Target, flagellar protein FlgN from Eubacteriales: MEELLGLLDRLTVILGELTAVQKDVAASVHEDDLIRLGECMKKEQALSLSLRNIDQKRLRLQQQMGLEKITLSALPEQIDSMELREKVKDAAERLSAQYRIMQSAAEVARSALECSLHQVENMIAGLGLDPEHVKDHTITTGGPHTDFRA
Starting binder, 78 residues: SEAREAAERGIERMELLEEFEATSPDPEQVRRVMELAERRYGAAFRFLENMRQKLEFAIRAGLELSEAEREALRRARR

Backbone model:
């Protein structure tokens, strides 16, 4: 049980670090600092991988404890010890609260990026070029096909 | 196969750039705008990929999703 509490705390710390990176993304876009923005994307990628790795450890630990597929909010109900139940409840609530703060920062960052892309599209169109043709080329060379604006 | 696909995308990119430069009265301006586009679209793509990782975490953990996150999930499932 102490190992599970430790993993929940580590996940919460990573979410806090992601929150800071999301705010840095928004600031970098606002300041038109492309180098800083690129650095933010690399940092976010590393933190997102760490989040996945720690969460996989949590999932394996829960499976070993017979708690497979139990969500964080349902986890305290599975614990007989009142003291441990309260500790796990508090840890899960802190994690959920930090995730909501990270969500808010990410939504601001997403809006800033979308606005920035509209500006680039206007510049492309101003040159007489097709913004969708340029977009398709850069997205194709940059990885999977996902509609960013959607 | 992944290395070949990456090489083919690189060739396509070079061909597109050459076409734009050949059809523009100011090839240097085209090059500058294309470089800007690559950096901005590249950042946006990385942001979406990173957002996907966070969404998958939230789903596994049973965390409440925002309306924007739920909308993104609906589009991805189509």
């Amino acid at each position: 049980m102490e190992e599970l509490l430790g993993l929940l705390d580590r996940l919460t710390v990573i979410l806090g670090e992601l929150t800071a990176v999301q705010k840095d993304v928004a600031a970098s876009v606002h300041e038109d600092d492309l180098i800083r923005l690129g650095e933010c994307m690399k940092k976010e990628q590393a933190l997102s991988l760490s989040l996945r790795n720690i969460d996989q450890k949590r999932l394996r630990l829960q499976q070993q404890m017979g708690l497979e597929k139990i969500t964080l909010s349902a986890l305290p109900e599975q614990i007989d010890s009142m003291e441990l139940r309260e500790k796990v409840k508090d840890a899960a609530e802190r994690l959920s609260a930090q995730y909501r703060i990270m969500q808010s920062a990410a939504e601001v960052a997403r809006s800033a990026l979308e606005c920035s892309l509209h500006q680039v599209e206007n510049m492309i169109a101003g040159l007489g070029l097709d913004p969708e043709h340029v977009k398709d080329h850069t997205i194709t060379t940059g990885g999977p096909h996902t509609d960013f604006r959607a | 196969s992944e290395a070949r696909e990456a090489a083919e995308r690189g060739i396509e990119r070079m061909e597109l750039l050459e076409e734009f430069e050949a059809t523009s009265p100011d090839p240097e301006q085209v090059r500058r705008v294309m470089e800007l586009a690559e950096r901005r679209y590249g950042a946006a793509f990385r942001f979406l990929e990173n957002m996907r990782q966070k969404l998958e975490f939230a789903i596994r953990a049973g965390l409440e999703l925002s309306e924007a996150e739920r909308e993104a999930l609906r589009r991805a499932r189509r």

Every structure here is a computer model, and every binding effect is a prediction scored from such models, not a measurement.

## Variant 1: A44F/A58L

Two alanines on the binder's helix 2 are replaced by larger hydrophobic residues, Phe at 44 and Leu at 58. What does the added bulk do to the starting design?

Prediction: This variant ranks far worse, so the starting design stands. Ala44 packs on target Phe148; Phe44 instead meets target Leu113, Glu114 and Leu117, and the whole binder shifts. Leu58 keeps Ala58's contact with target Tyr99, but Phe57 beside it loses target Leu15. A likely reason is that there is little spare room for larger side chains here, though the pair doesn't show which substitution costs more.

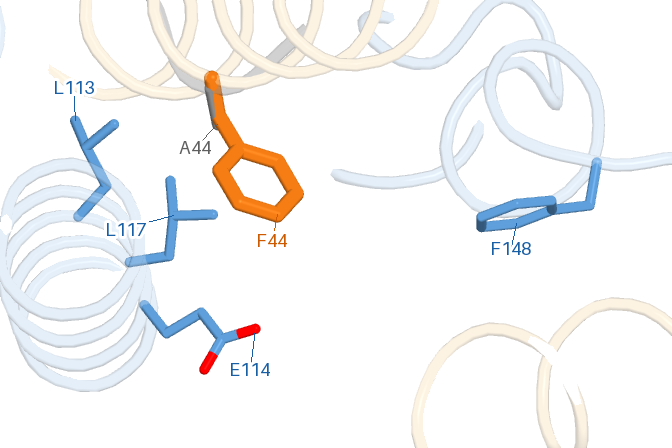
Close-up of A44F, old side chain gray and new one orange, with target Leu113, Glu114, Leu117 and Phe148 in blue. Each close-up shows one of several predicted models, with close polar atoms joined by dashes; the description keeps to bonds found in a majority of the models.

## Variant 2: E12R/R40K

Glu12 on helix 1 becomes Arg, reversing its charge, while Arg40 on helix 2 becomes Lys, keeping its charge. Does the starting design gain or lose?

Prediction: The variant is superior by the score, and both substitutions are carried forward. Lys40 does what Arg40 did: it forms a salt bridge with target Asp32, hydrogen-bonds to target Ser116 and packs on target Leu34 and Val120. It also packs on Ser116. Residue 12 goes from a marginal contact with target His137 to none that lasts. The preserved positive charge probably explains why position 40 still works, but the contacts don't account for the gain itself.

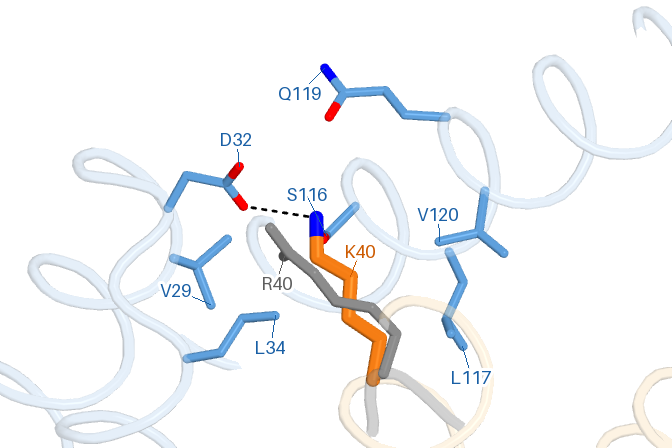
Close-up of R40K, with target residues including Asp32, Leu34, Ser116 and Val120.

## Variant 3: Y41V/F57E

Two aromatic residues on helix 2 are replaced, Tyr41 by the smaller Val and Phe57 by the negatively charged Glu. How does the best design so far respond?

Prediction: It is expected to bind much more weakly, and neither substitution is kept. Phe57 sits among target Leu11, Leu15, Leu51, Asp55, Leu95 and Tyr99, while Tyr41 packs on target Leu117 and hydrogen-bonds to target Glu121. With both replaced, the model no longer settles on a reliable placement, so the new contacts can't be read. Putting a charge into the mostly hydrophobic surroundings of residue 57 is a plausible cause, but Y41V may contribute too.

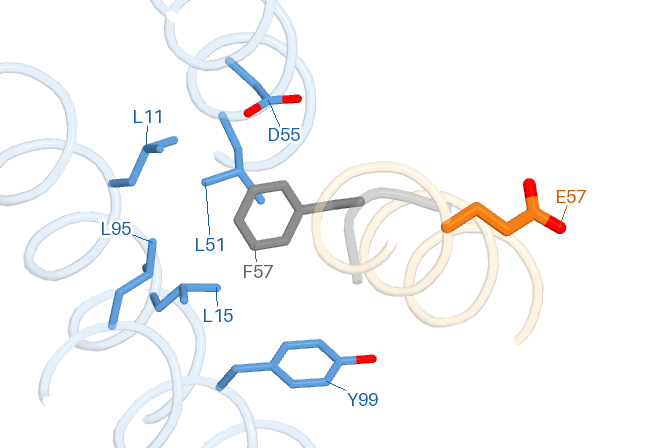
Close-up of F57E, with target Leu11, Leu15, Leu51, Asp55, Leu95 and Tyr99.

## Variant 4: F20A/L36I/E64D

Three substitutions arrive together. Phe20 on helix 1 shrinks to Ala, Leu36 on helix 2 becomes its isomer Ile, and Glu64 in the loop after helix 2 becomes the shorter Asp. Is the set an improvement?

Prediction: Yes, the model ranks it better, and all three become part of the best design so far. Ala20 keeps target Leu129 but gives up Leu127. Ile36 holds target Leu34 and Met123 and loses Val120, which Tyr41 now touches. Asp64 gains a salt bridge with target Arg100 while its backbone still hydrogen-bonds to target Gln103. These are modest trades, and they don't reveal which substitution helps.

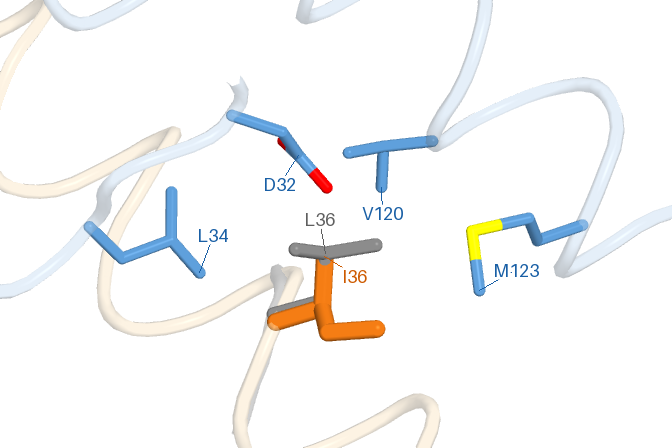
Close-up of L36I, with target Asp32, Leu34, Val120 and Met123.

## Variant 5: S1A/E2P

At the very start of the binder, Ser1 becomes Ala and Glu2 becomes Pro. Does this end of the chain matter to the best design so far?

Prediction: Hardly at all; the score stays about level, and the substitutions are not adopted. Residue 1 has no lasting contact before or after. Glu2 forms a salt bridge with target Arg110, which uncharged Pro2 cannot make, although Leu48 now packs on that same arginine. The inference is that a single charge pair at the chain's end contributes little.

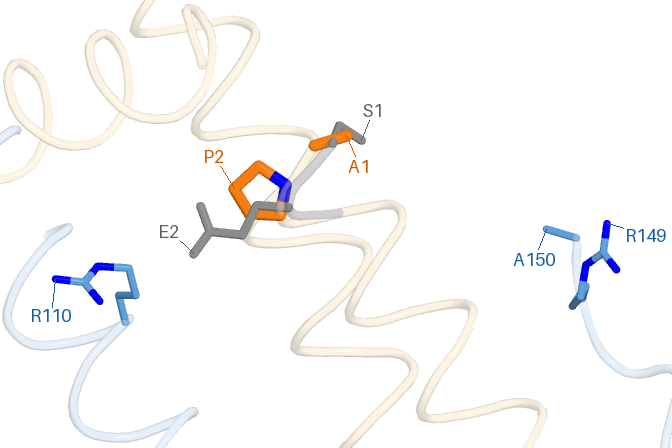
Close-up of S1A/E2P, with target Arg110, Arg149 and Ala150.

## Variant 6: F47M/L48F

Neighbours on helix 2 change together: Phe47 becomes Met, and Leu48 becomes Phe. Can the aromatic ring move along by one residue?

Prediction: The change is expected to be neutral, and the best design so far keeps Phe47 and Leu48. Met47 still packs on target Met41, Ala109, Arg110 and Leu113, but drops Gln22, Glu44 and Ala106. Phe48 packs on Arg110, which Leu48 only grazed. Met is also large and hydrophobic, which probably lets it stand in for Phe at 47.

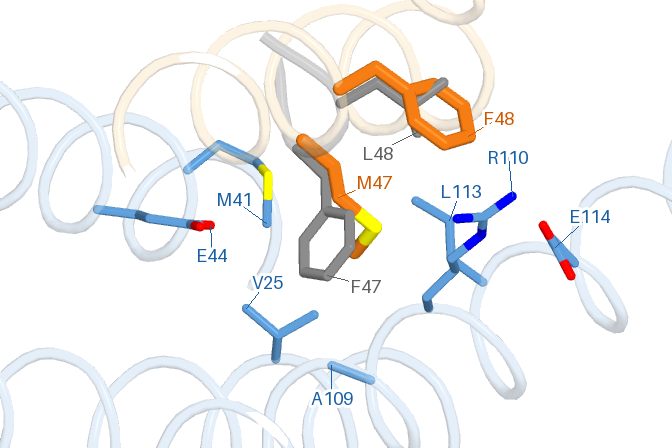
Close-up of F47M/L48F, with target residues including Met41, Glu44, Arg110 and Leu113.

## Variant 7: V33E/A58N

Val33 on helix 2 becomes the negatively charged Glu, and Ala58, farther along the same helix, becomes the polar Asn. What is the effect?

Prediction: The pair is expected to reduce affinity, and the best design so far is unchanged. Val33 packs on target Met123 and Leu127, but Glu33 keeps only Met123. Nearby, Gln29 loses Leu127 and Ile36 loses Met123. Asn58 still touches target Tyr99, while Asp64's backbone hydrogen bond to target Gln103 disappears. A charge facing hydrophobic Met123 and Leu127 is a likely problem, but A58N could share the blame.

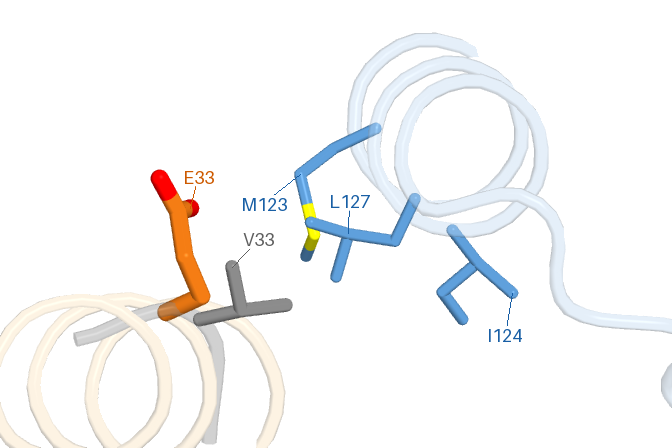
Close-up of V33E, with target Met123, Ile124 and Leu127.

## Variant 8: L16Y/G62N

Leu16 on helix 1 becomes the bulkier, aromatic Tyr, and Gly62 in the loop after helix 2 becomes Asn. Do larger side chains help at these two places?

Prediction: They are expected to hurt, so Leu16 and Gly62 remain. Tyr16 keeps target Leu129, loses Pro131, and reaches Ile124 and Val134. Asn62 packs on target Thr71, which Gly62 barely met. Yet the backbone hydrogen bonds from Ala61 to target Leu72 and from Asp64 to target Gln103 are both lost. Extra bulk may disturb more than it adds, though the two substitutions can't be separated.

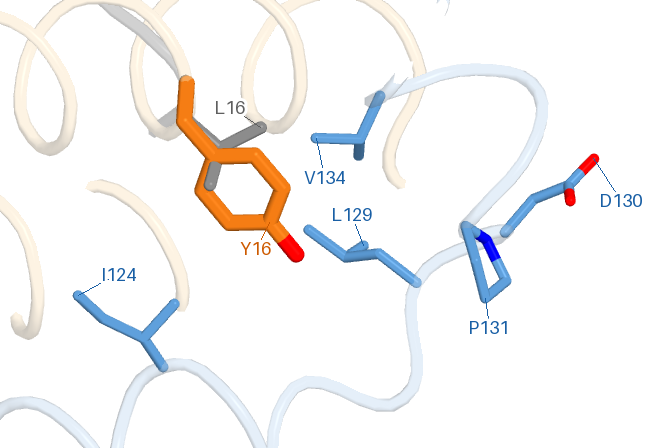
Close-up of L16Y, with target Ile124, Leu129, Asp130, Pro131 and Val134.

## Variant 9: E5Q/R39A

Glu5 on helix 1 loses its charge as Gln, and Arg39 on helix 2 is cut back to Ala. How much do these side chains contribute?

Prediction: Very little, by the model: the variant scores about the same and is not carried forward. Residue 5 has no lasting target contact in either version. Arg39 packs on target Leu34, and so does Ala39. Elsewhere, Arg13 picks up a salt bridge with target Glu132. Position 39 probably doesn't need a long, charged side chain, since small, uncharged Ala keeps the same neighbour.

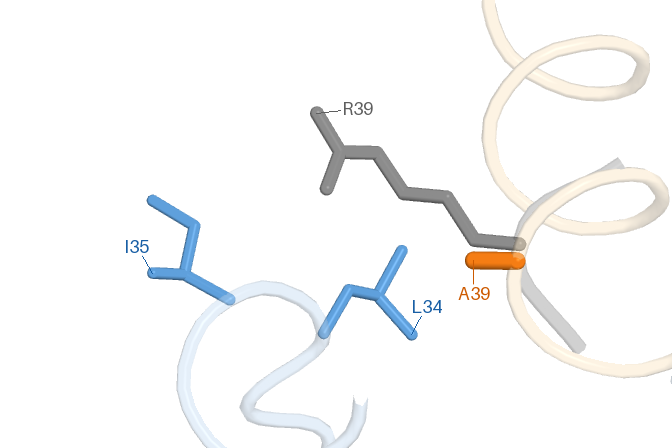
Close-up of R39A, with target Leu34 and Ile35.

## Variant 10: R46L/D64E

Arg46 on helix 2 becomes the hydrophobic Leu, while loop residue Asp64 returns to the longer Glu of the starting design. Does either choice matter?

Prediction: Not visibly; the ranking hardly moves, and Arg46 and Asp64 stay. Leu46 packs on target Met41 just as Arg46 does. Glu64 loses both the salt bridge with target Arg100 and the backbone hydrogen bond to target Gln103, leaving only faint contact with Tyr99 and Gln103. Since that loss goes unpunished, the Arg100 salt bridge is probably not a major source of predicted affinity.

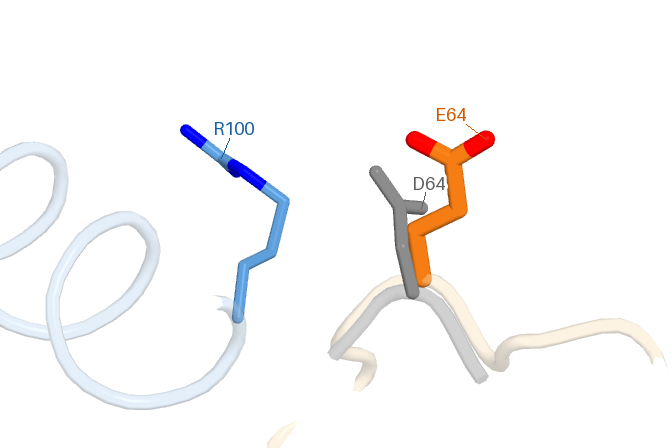
Close-up of D64E, with target Arg100.

## Variant 11: Y41F/S66A

Tyr41 on helix 2 loses its hydroxyl group as Phe, and so does Ser66, in the loop before helix 3, as Ala. Are those hydroxyls needed?

Prediction: Apparently not, because the variant performs on a par with the best design so far, which nonetheless keeps Tyr41 and Ser66. Phe41 still packs on target Leu117 and Val120 but loses the hydrogen bond to target Glu121. Residue 66 only skims target Gln103 in both versions. Arg9 gains a salt bridge with Glu121. The retained ring probably matters more than the lost hydrogen bond.

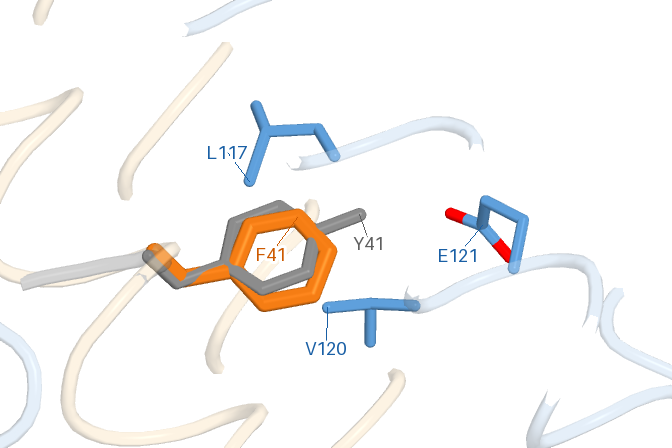
Close-up of Y41F, with target Leu117, Val120 and Glu121.

## Variant 12: L16V/F57L

Two hydrophobic residues are trimmed but stay hydrophobic: Leu16 on helix 1 becomes Val, and Phe57 on helix 2 becomes Leu. Is the lost size costly?

Prediction: No clear change is expected, and the substitutions are set aside. Leu57 keeps target Leu51 and Asp55 but gives up Leu11, Leu15, Leu95 and Tyr99. Val16 holds target Leu129 and exchanges Pro131 for His133. Arg13 gains a salt bridge with target Glu132 and a hydrogen bond to the backbone of Pro131, which may offset some of the loss. Staying hydrophobic seems to be enough at both positions, at least in this pairing.

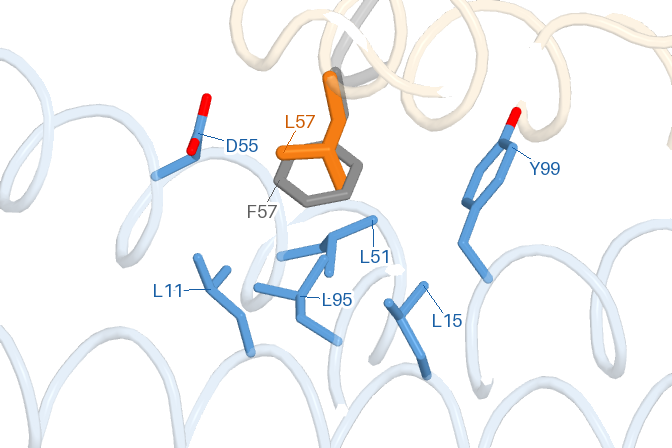
Close-up of F57L, with target Leu11, Leu15, Leu51, Asp55, Leu95 and Tyr99.

## Variant 13: Q53I/K54H

Adjacent residues on helix 2 change: polar Gln53 becomes hydrophobic Ile, and Lys54 becomes His. Does the pair help?

Prediction: This variant is more likely to bind, by the model, and both substitutions join the best design so far. Ile53 packs on target Ser48, which Gln53 only brushed. His54 gives up Lys54's salt bridge with target Glu44 but keeps Met102, adds Leu18 and hydrogen-bonds to Ser48. Asn50 also gains Ser48. Closer packing around Ser48 may outweigh the lost charge pair, though the two substitutions' shares are unknown.

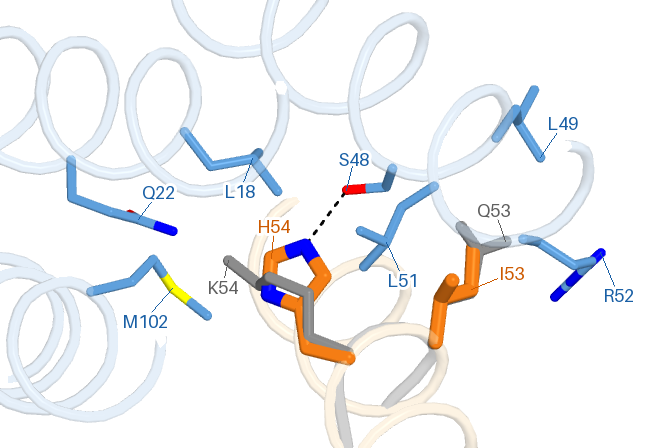
Close-up of Q53I/K54H, with target residues including Leu18, Ser48, Leu49 and Met102.

## Variant 14: M14V/E18R

Both substitutions are on helix 1: Met14 becomes Val, and Glu18 becomes Arg, with its charge reversed. What do they do for the best design so far?

Prediction: Nothing noticeable; the variant is about equal by the score and is not adopted. Neither residue has a lasting target contact before or after the change. With no partner across the interface, even a reversed charge has little direct way to alter predicted binding.

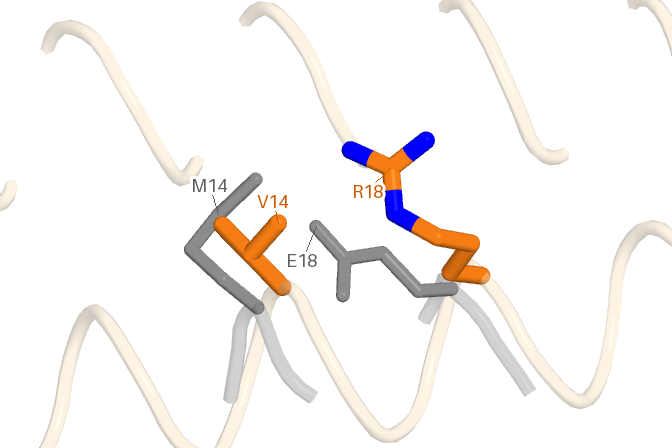
Close-up of M14V/E18R, where no target residue is near enough to be drawn.

## Variant 15: E15R/F45Y

Glu15 on helix 1 becomes Arg, and Phe45 on helix 2 gains a hydroxyl group as Tyr. Does either one register?

Prediction: The model sees no real difference, so Glu15 and Phe45 are retained. Both positions lack steady target contacts in the old and new versions alike. Ala44, next to residue 45, now packs on target Leu117, but that small gain doesn't lift the ranking. Distance from the target is the likely reason for the flat result.

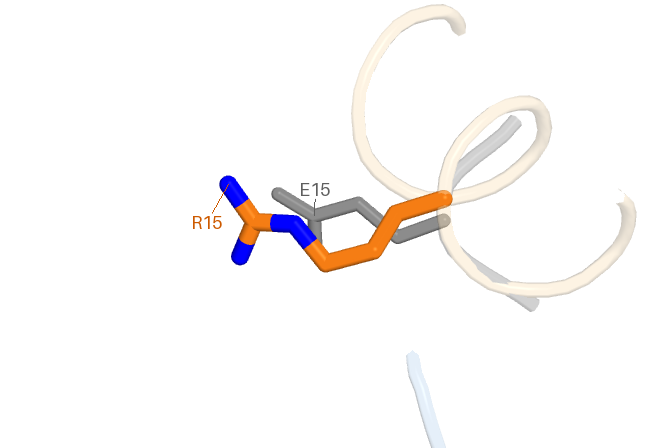
Close-up of E15R, where no target residue is near enough to be drawn.

## Variant 16: E18R/R46L

E18R returns, this time with R46L on helix 2. Does the new combination change the picture?

Prediction: It ranks level with the best design so far, which stays as it is. Residue 18 again makes no lasting contact, and Leu46 packs on target Met41 exactly as Arg46 does. Met41 is hydrophobic and uncharged, so it probably gives Arg46's charge nothing to pair with.

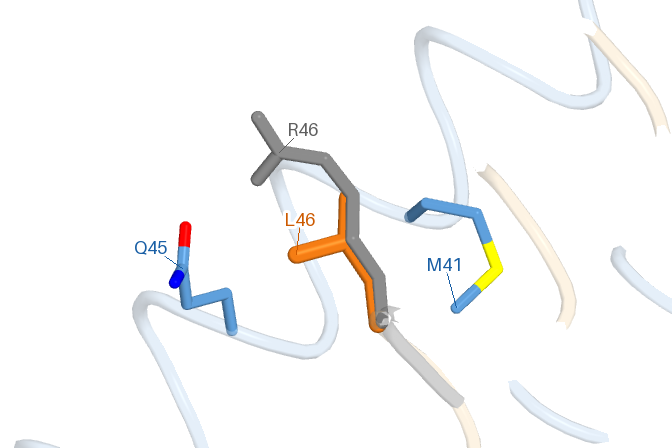
Close-up of R46L, with target Met41 and Gln45.

## Variant 17: E15R/R46L

Here R46L is paired with E15R on helix 1. Is this partner any different?

Prediction: The score is again essentially unchanged, and neither substitution is carried forward. Arg15 finds no steady target contact, and Leu46 stays on target Met41. Ala44 gains a contact with target Leu117, without visible benefit. As before, Leu and Arg seem interchangeable at 46, probably because either can pack on a methionine.

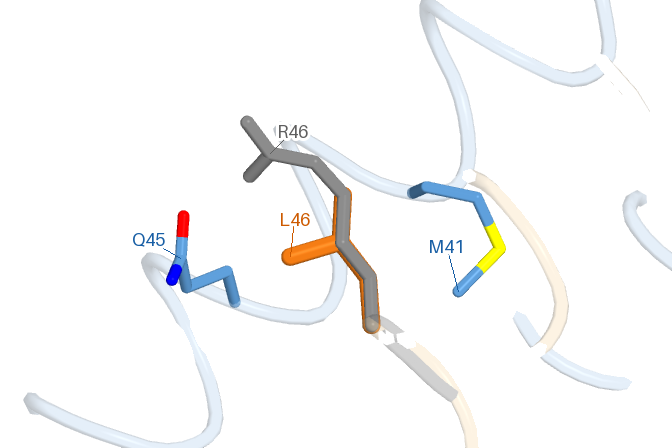
Close-up of R46L in this pairing, with target Met41 and Gln45.

## Variant 18: S66T/A68R

Near the start of helix 3, Ser66 in the loop becomes the slightly larger Thr, and Ala68 on the helix becomes the long, positively charged Arg. Do the additions pay off?

Prediction: Affinity is expected to stay about the same, and the best design so far is kept. Thr66 packs on target Gln103, which Ser66 only grazed. Arg68 forms a salt bridge with target Glu107 but also lies near target Arg110, a like charge. That repulsion may cancel much of what the salt bridge adds.

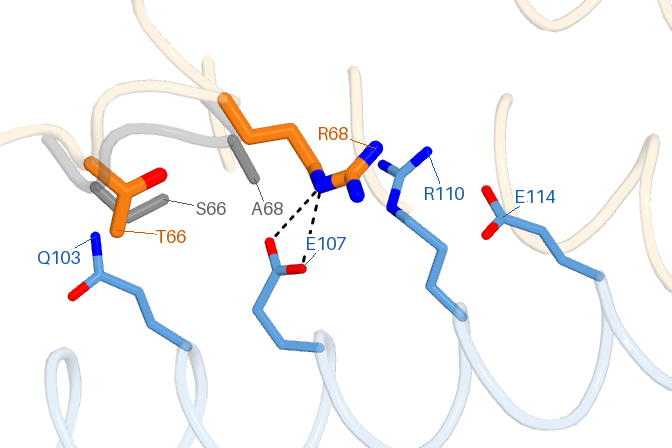
Close-up of S66T/A68R, with target Gln103, Glu107, Arg110 and Glu114.

## The final design

The overall best is the design reached with Q53I/K54H. It carries E12R, R40K, F20A, L36I, E64D, Q53I and K54H, and is predicted to be far superior to the starting design.

Final binder: SEAREAAERGIRRMELLEEAEATSPDPEQVRRVMEIAERKYGAAFRFLENMRIHLEFAIRAGLDLSEAEREALRRARR

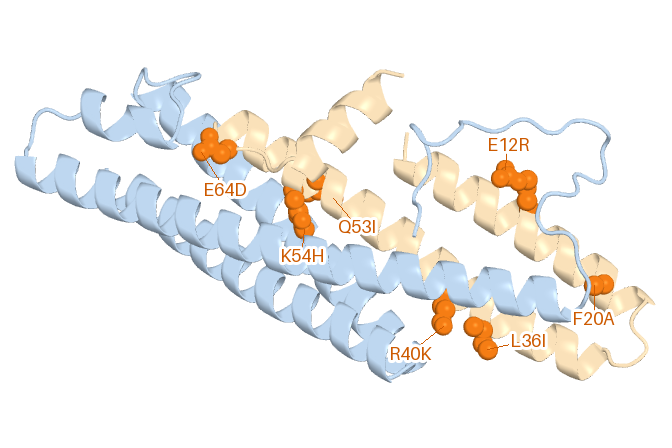
The whole final complex, target pale blue and binder pale orange, with side chains that differ from the start as orange spheres.

## What this target wants from a binder

The predictions favor a helix 2 that lays hydrophobic side chains along the target's helices. Position 57 should stay hydrophobic: Phe reaches the most neighbours and Leu holds up, while Glu appears in a variant that ranks far worse. Position 41 suits an aromatic ring, Tyr or Phe; Val appears only in that same poor variant. Position 47 accepts Phe or Met, and 33 is best left as Val, since Glu there came with a loss.

Size matters too. Keep 44 and 58 as Ala, and 16 as Leu or Val. Larger residues at these places appear only in variants that rank worse, though always with a second substitution.

Position 40 wants a positive charge facing target Asp32, and Lys serves well. Ile53 with His54 is favored as a pair around target Ser48. Other charge pairs look less valuable: losing those to target Arg110 and Arg100 costs nothing visible, and gaining one to Glu107 brings no benefit.

Finally, substitutions at 5, 14, 15, 18 and 45, which lack steady target contacts, leave the ranking flat, as do those tried at 39, 46 and 66. Effort is better spent on the helix 2 face, avoiding buried charge and added bulk where the fit is already close.